# A nanobody against a multidrug ABC transporter ATPase

The target is a multidrug ABC transporter ATPase from Brachybacterium.

Target sequence: MSPRSQPADPVTGSDPPAVQFDGIGVVRDEAVLLLEATGSVDSGGILAVTGPNGAGKTTLLCTVAGILEPTSGQVRVNGRVPDDRDRAFRRSLAALIGPPQTARDLTIAEHLQFIAATWGARAGQAREKAGELLAELDIAQLGSRYPHELSSGQTQLASIALTLARPFDVLVLDEPEQRLDPDRLGLVIAALQRRTHEGAALMIASHSPRLVDELATDVLEIDW

Starting nanobody, numbered sequentially: EVQLLESGGGEVQPGGSLRLSCAASGFTISDSILSWYRQAPGKQREWVSVIALLDVAFYAESVKGRFTISRDNAKNTLYLQMSSLRAEDTAVYYCAKLRDYDITSFDESSYYWGQGTLVTVKP

The two are predicted to dock like this:
């Protein structure tokens, strides 16, 4: 009696990468900010962008996030040209590049609730989302604090929580490990792994060998 | 074209109340993030309140418990009910609509602005 052969479930047409960039260069005011970059990242994948300061890592992330238009080459995010003024694009991509804008008069928990509410959460859902994010990063005790009352490490964790509070299919992070001790970096790594297991595609510029070793599915080194 | 027209400002005694209105055109207020800001003489503009989708509202600490943001979707009008007014509430009050693409920004360039309405609380 032979085992019954089962049909394979082949991917008969691979999905396009969640992020795809080809020959990206950026020149501003006659300065070369990024010479050339080519790469991609799939849904559920993590592309780590490495290289020395000033090589163009942040510039590349800005082109993917729709903040900066490339001088040459093409970028696609889930088939769209990046444009941070396009609501559909902004629904699909969250970015942490530099410190986020915050309101002095809102607590950290209120910022998280506001972000959730601007994306359609009811008041109870917004409170629940805020509590979950604060707990995930072990900063629940900071929820009643205002932004100026946080240390630099606490500010970094709060900034990551704010970025995670909005919807995204693609997450772009510039040096999320900054200001974090090893235990806090471990929490961030676990939080980012959970998003990739949920299907998010990540692009992360990093100087942390630990972050790259534990998270990246692919690495793009930008030098020069 | 997005337009915002504030009204309801005026003079009031300390402890008094006023309701500001912001008539909106060119968009549907129920689908929008709307804010009140104010600018006292010689000071920078400051945030007062925001109403998000499903009428979830937030307030600056200085006005919590005294001011209430609301909207009437049928009239396409945003309101700020102000009570227990104090001299420090004297300012030009601005209605603002967050641009559709910049839902989480607190940056002033992220808003369409009205012309403002003056509120004076007598000393």
């Amino acid at each position: 009696m032979s085992p019954r052969s089962q049909p394979a479930d082949p991917v008969t047409g691979s999905d396009p990468p969640a992020v795809q960039f080809d020959g990206i260069g950026v020149v501003r005011d006659e300065a070369v900010l990024l010479l050339e970059a080519t790469g991609s990242v799939d849904s559920g994948g993590i592309l780590a962008v490495t290289g020395p300061n000033g090589a163009g890592k942040t510039t590349l992330l800005c082109t993917v996030a729709g903040i900066l238009e490339p001088t040459s080459g093409q970028v696609r995010v889930n088939g769209r040209v990046p444009d941070d003024r396009d609501r559909a694009f902004r629904r699909s991509l969250a970015a942490l590049i530099g410190p986020p804008q915050t309101a002095r008069d809102l607590t950290i928990a209120e910022h998280l609730q506001f972000i959730a509410a601007t994306w359609g959460a009811r008041a109870g859902q917004a409170r629940e989302k805020a509590g979950e994010l604060l707990a995930e990063l072990d900063i629940a005790q900071l929820g009643s604090r205002y932004p100026h009352e946080l240390s630099s490490g606490q500010t970094q964790l709060a900034s990551i929580a704010l970025t995670l509070a909005r919807p995204f299919d693609v997450l772009v992070l510039d040096e999320p490990e900054q200001r974090l001790d090893p235990d806090r970096l471990g929490l961030v790594i676990a939080a980012l792994q959970r998003r990739t297991h949920e299907g998010a595609a990540l692009m992360i510029a990093s100087h942390s060998p630990r972050l790259v070793d534990e998270l990246a599915t692919d690495v793009l080194e930008i030098d020069w | 074209e997005v337009q915002l027209l504030e009204s309801g400002g005026g003079e009031v005694q300390p402890g008094g109340s006023l309701r500001l209105s912001c008539a909106a055109s060119g968009f549907t207020i129920s689908d929008s993030i709307l804010s009140w800001y104010r600018q006292a003489p010689g000071k920078q503009r400051e945030w007062v309140s925001v109403i998000a989708l499903l009428d979830v509202a937030f307030y600056a600490e200085s006005v919590k418990g005294r001011f209430t943001i609301s909207r009437d979707n049928a009239k396409n009008t945003l309101y700020l009910q102000m009570s227990s007014l104090r001299a420090e509430d004297t300012a030009v009050y601005y209605c603002a609509k967050l641009r559709d693409y910049d839902i989480t920004s607190f940056d002033e360039s992220s808003y369409y602005w009205g012309q403002g309405t003056l509120v004076t609380v007598k000393p």

Every structure and binding outcome here is computed, and none comes from measurement.

## Aromatic contacts and their neighbours

Problem: Binder F58, in CDR2, rests on target E110, Q113 and F114. Binder F106, in CDR3, meets target T102, A103, L106, H111 and F114. What do F58N and F106Q do?

Solution: Predicted binding is much weaker, and the starting design stays the parent. No reliable pose emerges, perhaps because amides cannot replace the rings' nonpolar surface.

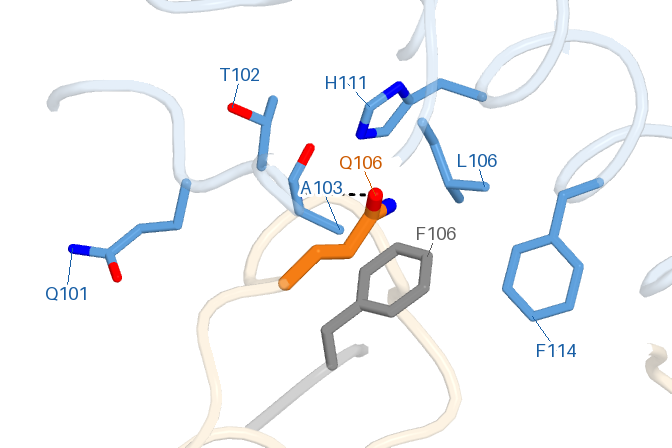
F106Q near target A103, L106, H111 and F114, with the old side chain gray, the new orange and target residues blue. Dashes in these pictures mark polar contacts in a single prediction; the text follows the consensus of the predictions, so the two can differ.

Problem: Binder L54 touches target R122, while binder Y101 contacts target D84 and R85 and makes a backbone hydrogen bond to R90. How does L54N with Y101P fare?

Solution: The modelled interaction is about the same, so the parent stands. N54 hydrogen-bonds to the target's G120 backbone, P101 meets target R87, and binder L53 leaves G120. Gains may offset losses.

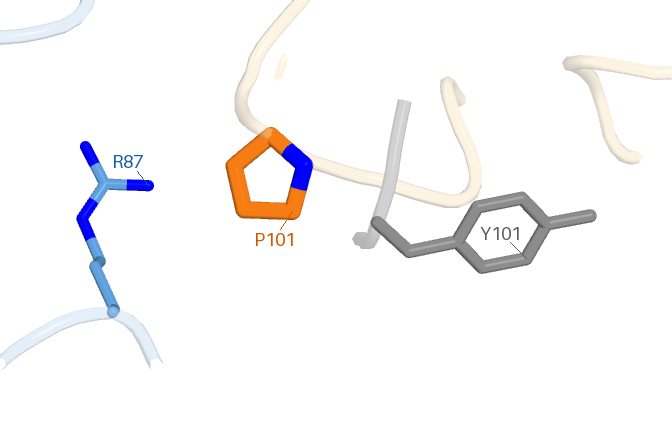
Y101P beside target R87, with the old binder overlaid on the new pose.

Problem: Binder F58 lies against target E110, Q113 and F114, whereas binder D102 grazes target R90. What follows from F58K and D102Y?

Solution: This mutant is expected to be a much weaker binder and is dropped. Its placement is uncertain. Lysine could pair with target E110, but probably substitutes poorly for a flat ring.

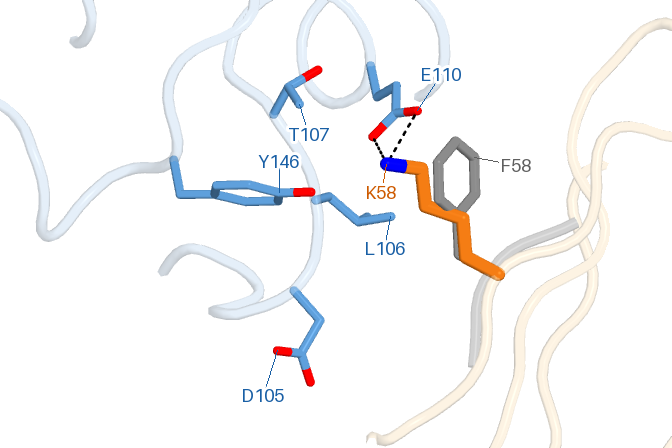
F58K near target D105, L106 and E110, with the old binder overlaid on the new pose.

Problem: Binder I33, in CDR1, contacts target F114 and T118. What if I33Y accompanies D102Y, next to target R90?

Solution: The modelled interaction gets much weaker, and the parent remains. Without a trustworthy pose, crowding at binder position 33 and lost charge at 102 are both plausible causes.

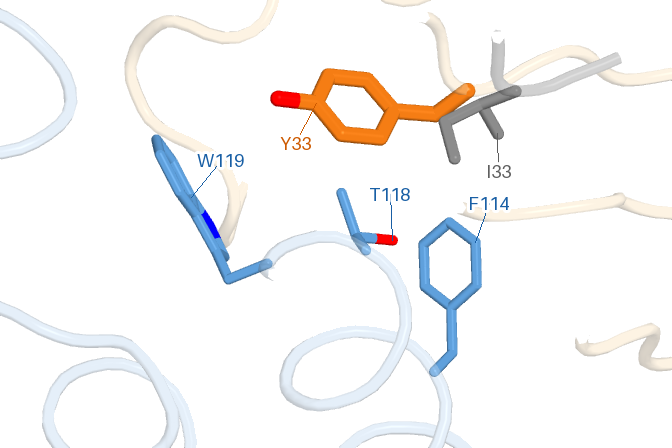
I33Y beside target F114, T118 and W119.

Problem: Binder Y59 brushes target D105, next to binder F58 on target E110, Q113 and F114. What about F58S with Y59F?

Solution: Predicted binding is far weaker, so neither is kept. The pose is unresolved. Every mutant lacking F58 has fared badly, suggesting its ring matters, though each carries a second mutation.

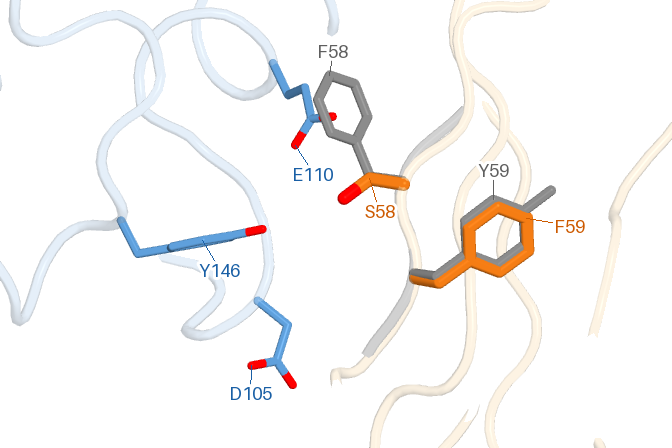
F58S and Y59F near target D105, E110 and Y146, with the old binder overlaid on the new pose.

## Along the target helix bearing F114

Problem: Binder A52 touches target A117, and binder T104 touches target I115. What happens with A52V and T104V?

Solution: The modelled interaction gets much stronger, and this mutant becomes the parent. V52 spans target F114, A117 and T118, while V104 meets F114 and I115. Binder Y101 gains target R87 but loses its bond to R90, and binder L53 and F106 slip from target G120 and T102, respectively. Fuller nonpolar coverage of the helix likely outweighs the losses, though neither valine can be credited alone.

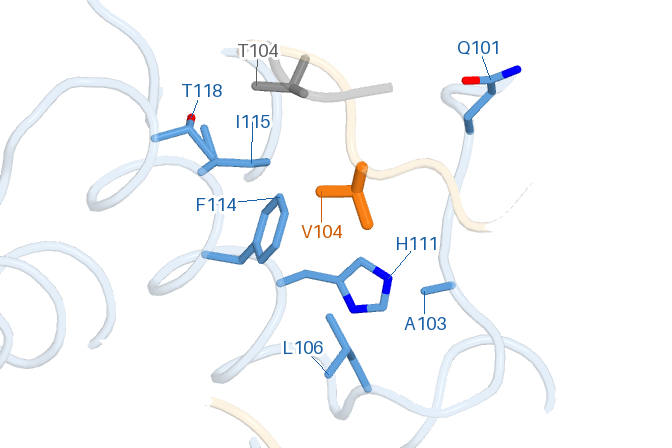
T104V among target H111, F114, I115 and T118.

Problem: Binder I33 sits on target F114 and T118, and binder L53 skims target A117, T118 and G120. How do I33N and L53Y compare?

Solution: A much weaker binder is expected, and the parent is retained. N33 hydrogen-bonds to target T118, and Y53 contacts G120. The new bond may not repay the lost hydrophobic packing.

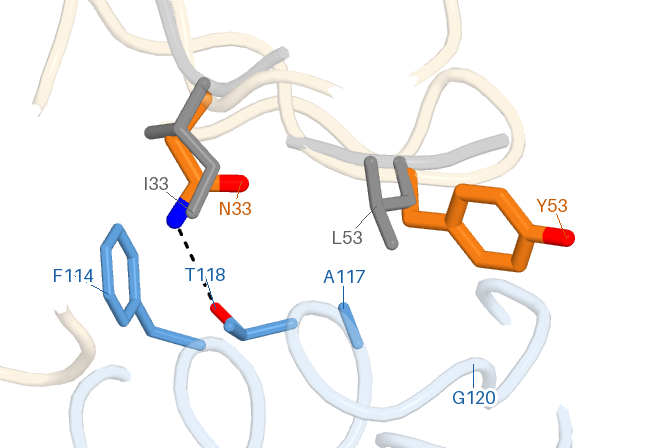
L53Y and I33N near target F114, A117, T118 and G120.

Problem: Binder V56 nestles against target A117, R122 and A123, while binder D100 has no lasting contact. What do V56L and D100Y bring?

Solution: Predicted binding is much weaker, and both are discarded. No dependable pose shows why, but the longer leucine may not fit.

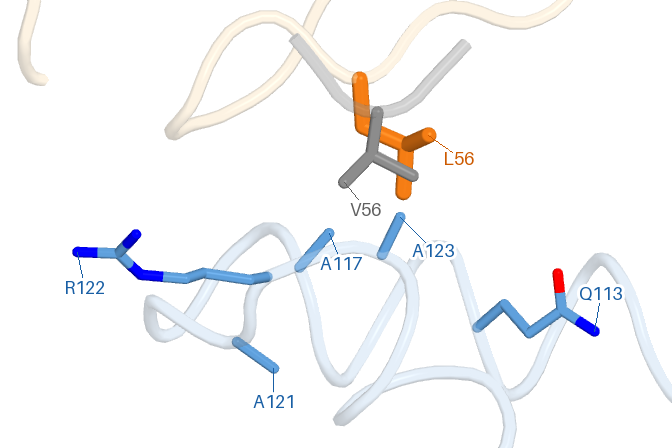
V56L beside target A117, R122 and A123.

Problem: Binder V52 covers target F114, A117 and T118. Binder D102 now touches target W119 and forms a salt bridge with R90. What is the effect of V52W and D102Y?

Solution: The modelled interaction gets far weaker, leaving the parent in place. The mutant cannot be placed reliably. Tryptophan may overfill the space by the helix, and tyrosine cannot keep the salt bridge.

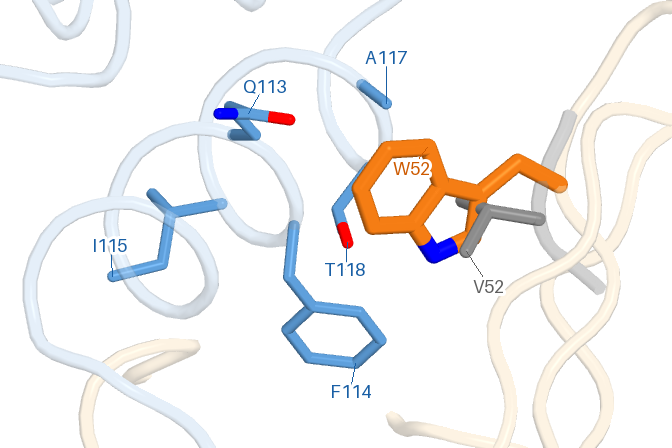
V52W against target F114, A117 and T118.

## The target loops flanking the helix

Problem: Binder L54 touches target R122, and binder F106 touches target A103 and L106. Where do L54N and F106L lead?

Solution: Predicted binding is stronger, making this the new parent. N54 keeps the R122 contact and hydrogen-bonds to the backbone of target G120 and A121. The binder's L106 meets target A103 and D105. An amide suits exposed loop backbone, but L54N brought no gain alongside Y101P, so its own share is uncertain.

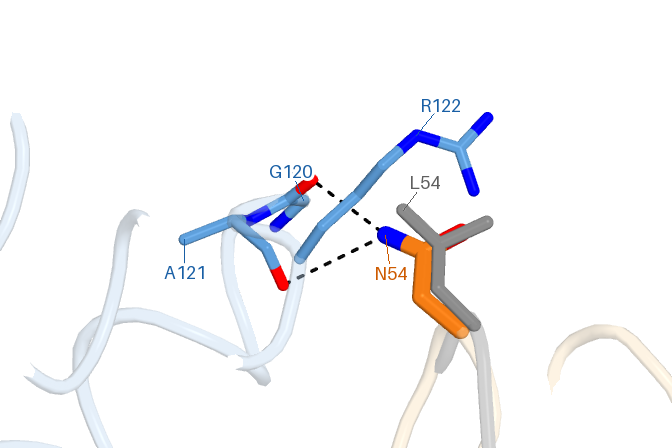
L54N beside target G120, A121 and R122.

## The helix face and its rim

Problem: Binder V104 now contacts target H111 and F114, and binder D100 has no regular partner. What do D100Y and V104T do?

Solution: This mutant is expected to be a weaker binder and is set aside. Y100 finds no partner, T104 only grazes target Q101, and binder L106 loses target D105. Trading a methyl for a hydroxyl probably loosens packing on the helix.

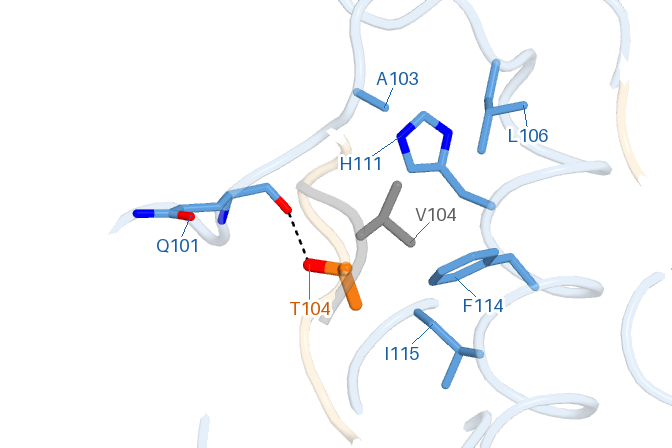
V104T near target Q101, H111 and F114.

Problem: Binder L53 now leans on target T118. What if L53Y joins D100Y, at that unengaged binder position?

Solution: Predicted binding is essentially unchanged, and the parent stays. Y53 keeps target T118, and Y100 remains unengaged. Binder I33 loses target F114, binder N54 its bond to target A121, and binder L106 its contact with target D105. The contacts do not explain why this costs so little.

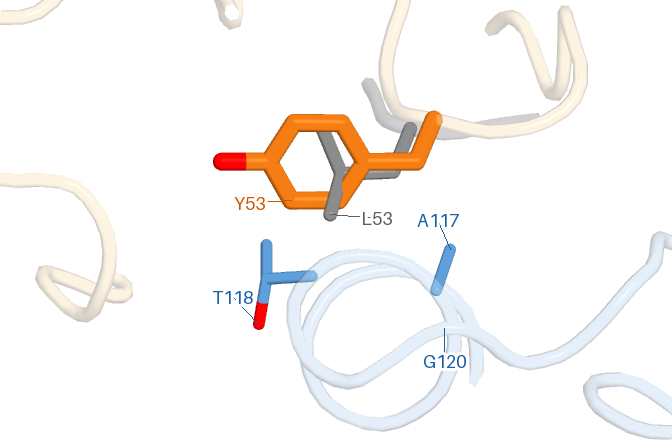
L53Y beside target A117, T118 and G120.

Problem: Binder I33 touches target F114, while binder D100 holds nothing steadily. How does I33N with D100Y turn out?

Solution: The modelled interaction gets weaker, so the parent continues. N33 retains F114 and hydrogen-bonds to target T118, and Y100 reaches target R85. Since D100Y was tolerated with L53Y, the likelier cost is burying an amide on a nonpolar surface.

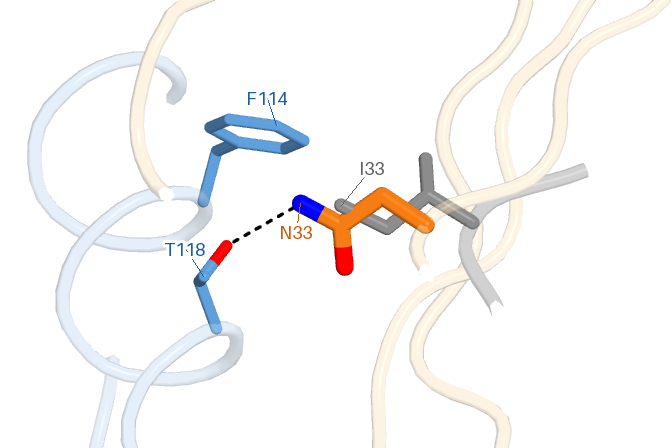
I33N against target F114 and T118.

Problem: Binder L53 contacts target T118, and binder S109 makes no consistent contact. What comes of L53Y and S109E?

Solution: Expected binding holds about level, and neither is adopted. Y53 stays on T118, E109 finds no partner, and binder L106 loses target D105. Both mutated positions seem tolerant.

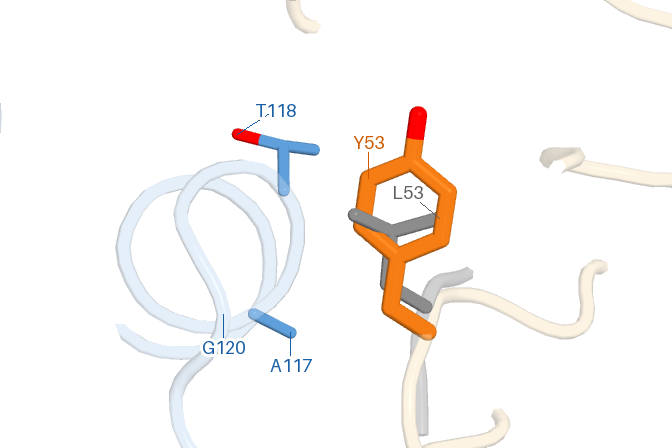
L53Y near target A117, T118 and G120.

## The whole interface

The best design carries A52V, L54N, T104V and F106L. It is expected to be a much stronger binder than the start, with moderate confidence in its modelled interface.

Its sequence: EVQLLESGGGEVQPGGSLRLSCAASGFTISDSILSWYRQAPGKQREWVSVIVLNDVAFYAESVKGRFTISRDNAKNTLYLQMSSLRAEDTAVYYCAKLRDYDIVSLDESSYYWGQGTLVTVKP

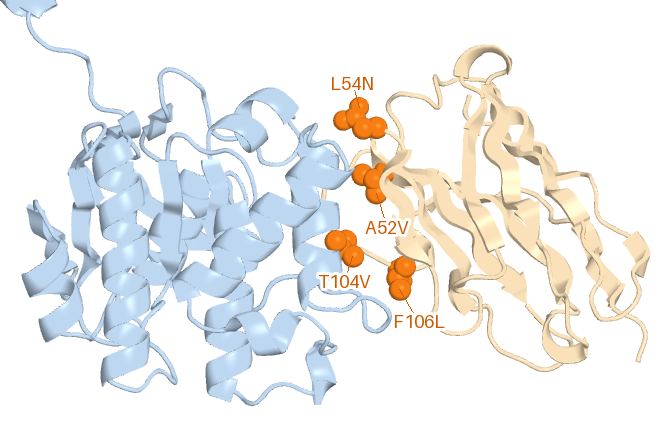
The final complex, with the target pale blue, the binder pale orange and the changed side chains as orange spheres.

The predictions favor a hydrophobic surround for target F114, built from binder I33, V50, V52, F58 and V104: compact aliphatic side chains plus an aromatic ring at 58. Binder V56 extends this surface to target A117 and A123, while binder W47 and leucine at 106 cover the loop around target D105.

Polar groups appear best placed at the edges, where binder N54 meets the target's G120 and A121 backbone, and binder K64 and D102 pair with target E110 and R90, respectively. Binder positions 53, 100 and 109 look more permissive.

Because mutations come in pairs, individual blame is inferred. Still, the predictions favor avoiding polar replacements at binder 33, 58 and 104, bulkier side chains at 33 and 56, tryptophan at 52, and tyrosine in place of D102.